Q: The target is a YCII-related domain-containing protein, or one domain of it: MSTSAPQTPTKLIVLAAFVRDEEGELRPAFEPQECQSEIQAKHRAMLMASGGAYAGVLSWWREADLINGEFGEPVEIYRWGEVPEME
The starting binder is a nanobody: QLQLQESGPGLVKPSETLSLTCTVSGGSSSPYLTLYGWIRQPPGKGLEWIGHIYHYGGTHYNPSLENRVTISVDTSKNQFSLKLSSVTAADTAVYYCARWDVDLTIAGGTIIIYRGQGTLVTVSS
How does it sit?

A: Structures and binding changes alike are computed from modelled interfaces, not measured. With each chain numbered sequentially, the binder's H52 and H60 in CDR2 hydrogen-bond to target E34, which L33 in CDR1 also touches. Framework I39, L47 and W49 gather around target I67. CDR3 covers target L12, V14, W60 and F71, and its W100 hydrogen-bonds to the backbone of target L66.

Q: What does P31->K/I111->M do to the nanobody?

A: P31 grazes target E31 and P32, while I111 rests on target G69 and F71. The pair ranks better and becomes the parent, the design that further swaps build on. Flexible M111 also reaches target L66, which may explain the gain, though neither swap is tested alone.

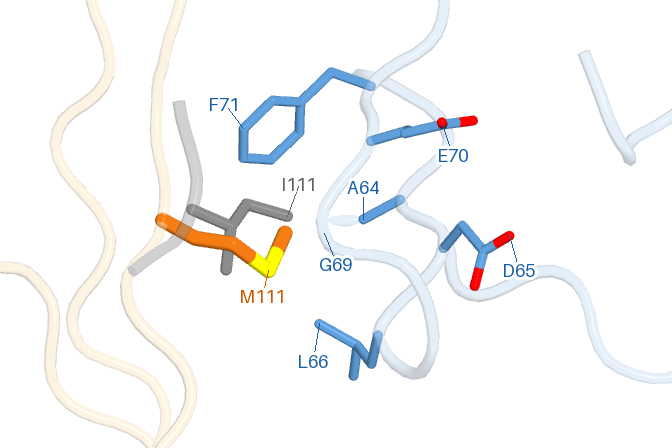
I111->M near target L66, G69 and F71, with the old side chain gray, the new one orange and the target blue. In every panel, a dashed line is a polar contact in that particular model; the text follows the consensus of the predictions, so the two can differ.

Q: And L33->W/H60->K/T110->W?

A: L33 touches target E34, H60 hydrogen-bonds to it, and T110 brushes target F71. Predicted affinity is lower, so the parent stays. K60 forms a salt bridge with target E34, but binder H52 loses its hydrogen bond there, possibly a poor trade.

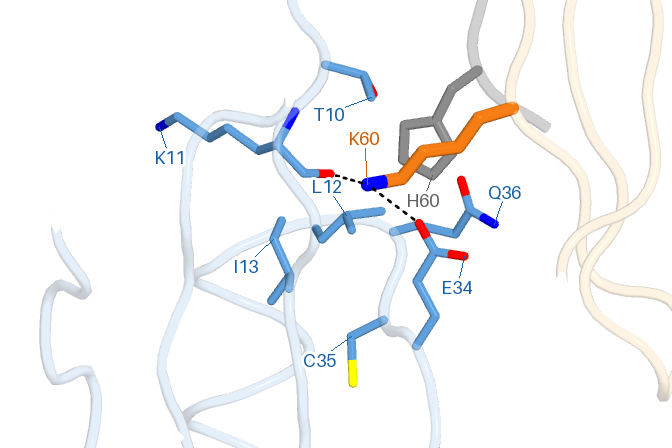
H60->K near target K11, E34 and Q36.

Q: What about H55->S/L104->V/I106->T?

A: H55 has no steady contact, L104 lies against target F71, and I106 against target L58 and W60. This trial comes out far ahead in the prediction and becomes the parent. V104 nestles among target V14, P32 and W60, with a backbone hydrogen bond to W60, and T106's backbone bonds to target R62. Smaller side chains may let the loop settle closer.

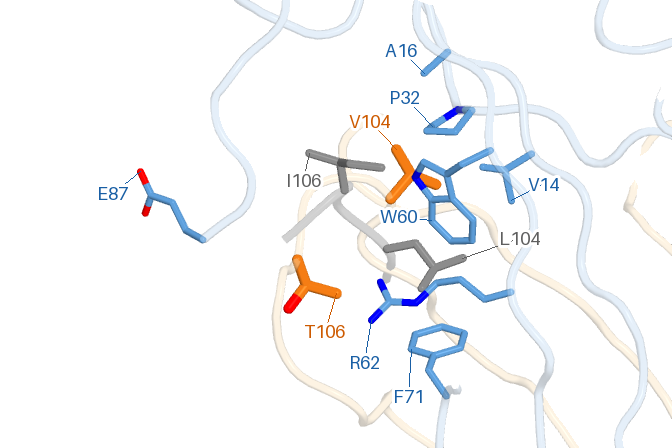
L104->V/I106->T near target V14, P32, W60 and R62.

Q: How does Y32->N/H52->Y/Y56->H fare?

A: Both tyrosines skim target E31, and H52 hydrogen-bonds to target E34. It ranks worse. Y52 keeps that bond and reaches target T10, but binder L35 and T59 lose contacts, suggesting the larger ring disturbs its surroundings.

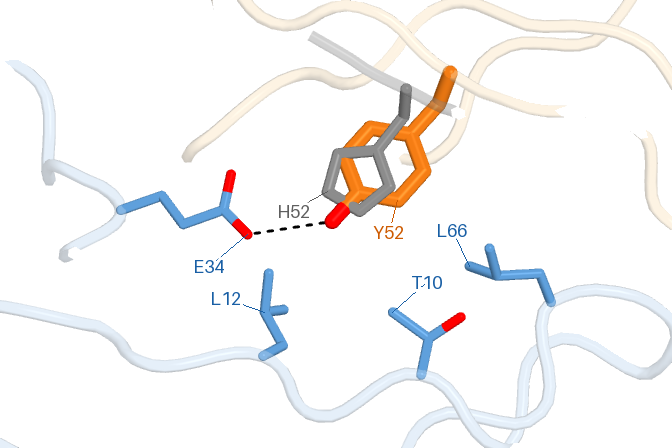
H52->Y near target T10, E34 and L66.

Q: And S28->Y/L35->R/H52->L?

A: S28 has no lasting contact, while L35 and H52 both meet target E34. The swaps are predicted to diminish binding greatly. R35 makes a salt bridge to target E34, but L52 cannot hydrogen-bond to it, and the pose shifts. An opposite charge apparently cannot replace the existing arrangement.

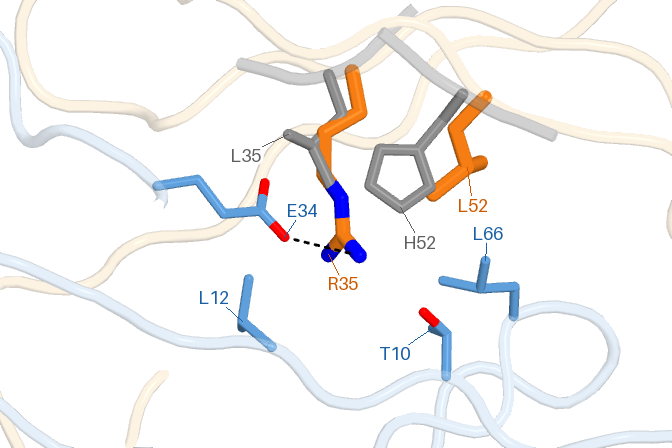
L35->R/H52->L near target E34 and L66.

Q: What happens with L33->A/V104->M?

A: L33 spans target V14, P32, Q33 and E34, and V104 sits against target V14, P32 and W60. Predicted affinity is much lower. A33 only grazes target P32, while M104 leaves target W60 and reaches L12 and E34. Alanine is probably too short, and methionine too long.

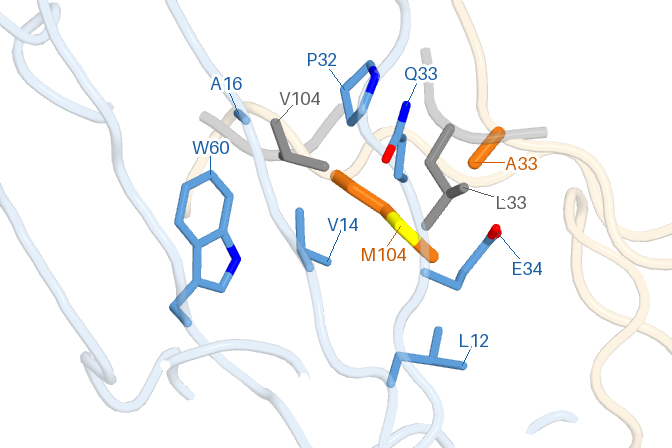
L33->A/V104->M near target V14, P32, E34 and W60.

Q: What of Y56->F/G109->P?

A: Y56 brushes target E31, and G109 pairs backbone to backbone with target F71. The prediction is essentially unchanged, and the parent stays. P109 keeps that bond and F56 has no steady contact, so the interface hardly differs.

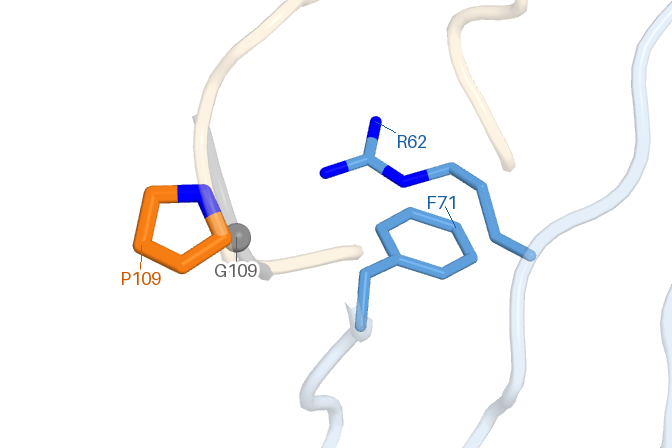
G109->P near target R62 and F71.

Q: And H60->K/V102->L/G108->R?

A: H60 meets target E34 and Q36, V102 touches target L12 and F71, and G108's backbone bonds to target R62. The trial comes out behind in the prediction. L102 keeps its partners, but K60 gives up target Q36 while pairing with E34, and R108 loses the backbone bond. Either loss could matter.

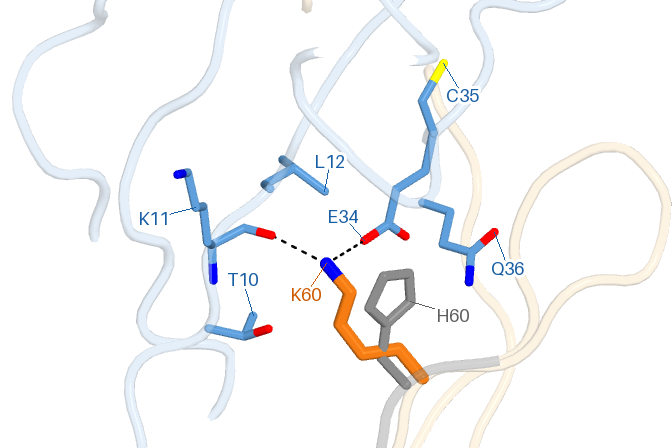
H60->K near target K11, E34 and Q36.

Q: How about H60->K/A107->P?

A: H60 again starts on target E34 and Q36, and A107 on target M86 and E87. This ranks far worse. P107 keeps those contacts and adds a backbone bond to target R62, whereas K60 again leaves target Q36, and binder L35, H52 and Y54 lose contacts. Lysine seems the likelier cause, though proline could strain the loop.

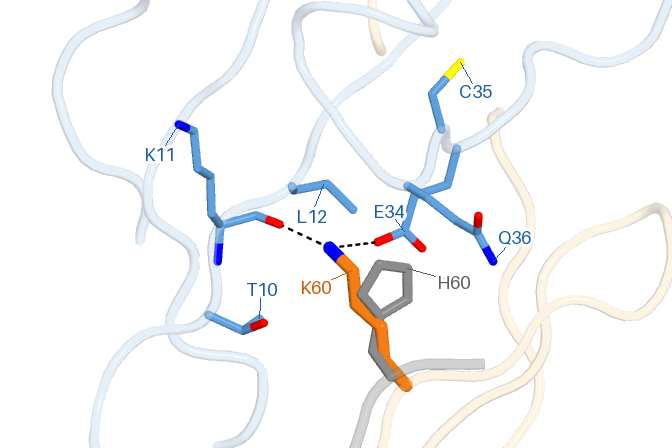
H60->K beside target K11, E34 and Q36.

Q: What does H60->K/W100->V/G109->F do?

A: The old residues hydrogen-bond to target E34, L66 and F71, respectively. The swaps are expected to reduce affinity sharply. The pose shifts, and F109 lands among target F18, L58, W60, P84 and M86. All those original bonds go, probably outweighing the new hydrophobic contact.

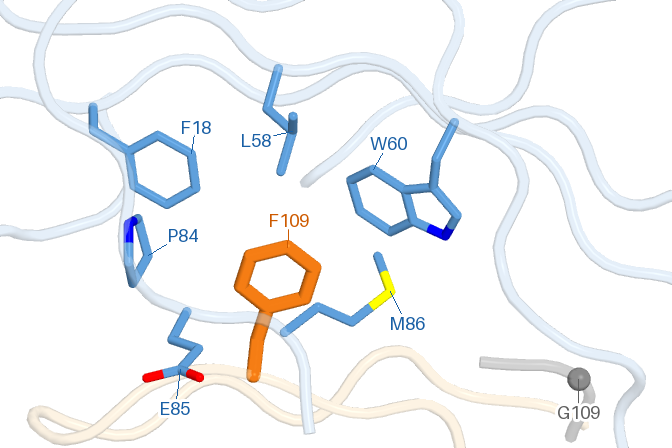
G109->F near target F18, L58, W60 and P84, with the old binder laid onto the new pose.

Q: And S30->M/V104->D/T106->N?

A: S30 skims the target around P28 and F30, V104 occupies the target's V14, P32 and W60 patch, and T106's backbone bonds to target R62. Predicted affinity is far lower. M30 stays peripheral and N106 keeps the bond. D104 gains a salt bridge to target R62 but leaves V14 and P32, suggesting that charge suits this greasy patch poorly.

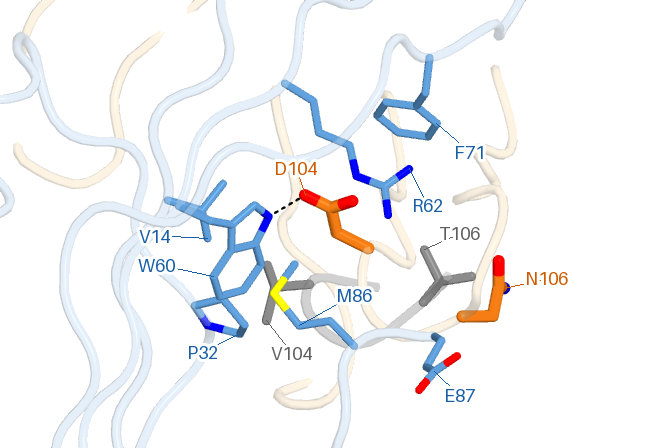
V104->D/T106->N near target V14, W60 and R62.

Q: What about S28->Y/S30->I/M111->S?

A: The serines make little or no contact, while M111 lies on target L66, G69 and F71. This ranks worse. I30 gains target F30 and E31, but S111 keeps only target F71 and loses a backbone bond to G69. Losing methionine's reach is the likely cost.

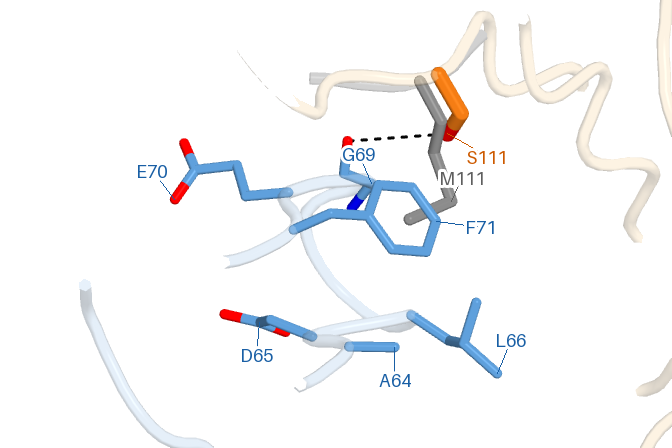
M111->S near target L66, G69 and F71.

Q: How does S30->I/T105->L/G109->P fare?

A: S30 skims target P28 and F30, T105 touches target F18 and P84, and G109's backbone bonds to target F71. The swaps are predicted to boost binding, giving a new parent. I30 now rests on target P28 and F30, while L105 and P109 keep their predecessors' partners. Extra hydrophobic burial may help, and proline may stiffen the loop, though it brings no evident gain in its earlier trial.

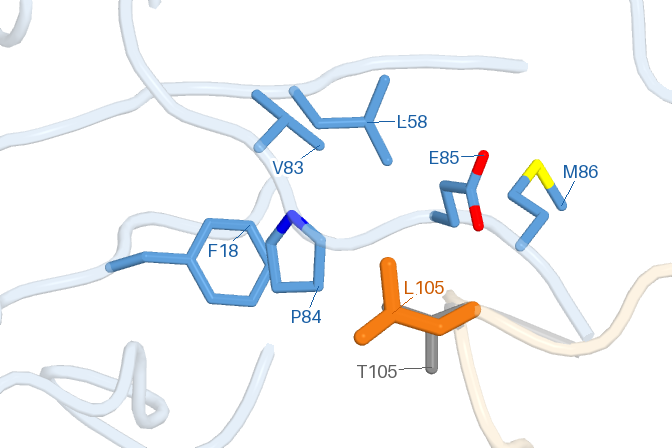
T105->L near target F18 and P84.

Q: And L33->E/G57->R/I113->V?

A: L33 spans target V14 and P32 through E34, G57 grazes target Q36, and I113 grazes target L66 and I67. This comes out far behind in the prediction. R57 and V113 offer little, and E33 scarcely reaches target V14 and P32. An acid probably sits badly between that nonpolar surface and target E34.

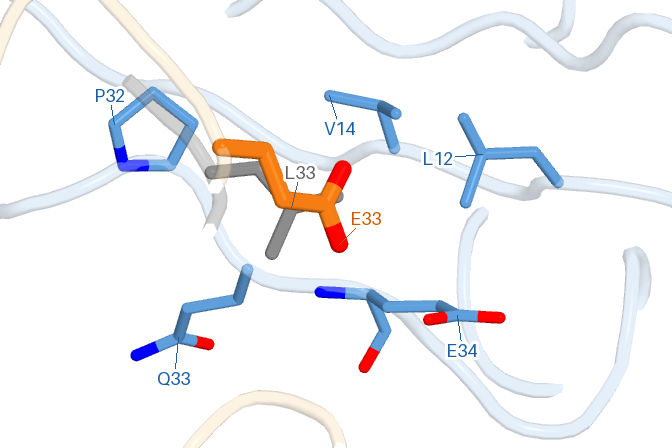
L33->E near target V14, P32 and E34.

Q: What happens with L35->I/G58->Y/V104->E?

A: L35 touches target E34, G58 brushes target Q36, and V104 meets target V14, P32 and W60. It ranks much worse. Y58 hydrogen-bonds to target Q40 and E104 forms a salt bridge with target R62, but the pose shifts and binder L33 loses most of its contacts. As with aspartate, charge at 104 may be to blame.

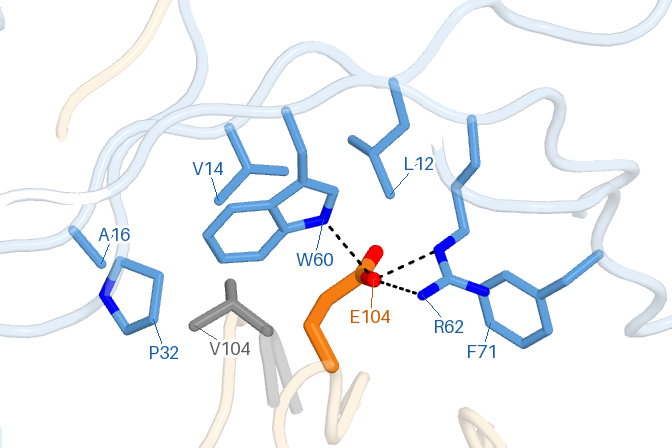
V104->E near target V14, W60 and R62.

Q: And I30->E/G57->Y/L105->W?

A: I30 rests on target P28 and F30, G57 grazes target Q36, and L105 touches target F18 and P84, with a backbone bond to E87. The swaps are expected to reduce affinity greatly. E30 makes only glancing contact, and W105 reaches target R27 and P28 but loses the backbone bond. Both lost packing and excess bulk are plausible causes.

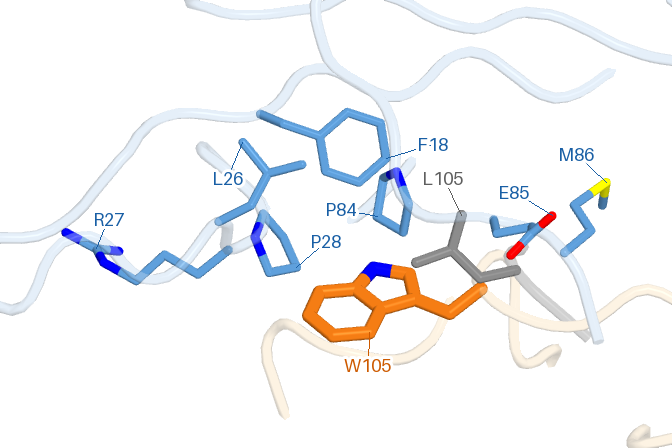
L105->W near target F18, R27, P28 and P84.

Q: Which design is best overall?

A: The one carrying S30->I/P31->K/H55->S/L104->V/T105->L/I106->T/G109->P/I111->M. It ranks far better than the start, and its interface is predicted with confidence: QLQLQESGPGLVKPSETLSLTCTVSGGSSIKYLTLYGWIRQPPGKGLEWIGHIYSYGGTHYNPSLENRVTISVDTSKNQFSLKLSSVTAADTAVYYCARWDVDVLTAGPTMIIYRGQGTLVTVSS

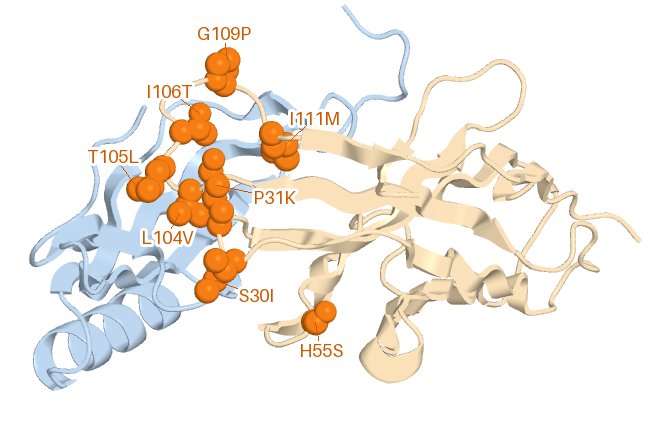
The final complex, with the target pale blue, the binder pale orange and the side chains that differ from the start as orange spheres.

Q: What does this target want from a binder?

A: The swaps come in groups, so single-position preferences are inferences. The predictions favor nonpolar side chains of fitting size: leucine at 33 and compact valine at 104 over target V14 and P32, isoleucine at 30 by target P28 and F30, leucine at 105 by target F18 and P84, and methionine at 111 reaching target L66.

They also favor keeping binder H52 and H60 beside target E34, W49 and W100 on target L66, and CDR3's backbone bonds to target W60, R62, G69, F71 and E87. They disfavor acids at binder positions 30, 33 and 104, lysine at 60, small residues at 33 and 111, longer ones at 104, and tryptophan at 105. Every design that adds a salt bridge to target E34 or R62 ranks worse, so close fit appears to matter more here than charge pairing.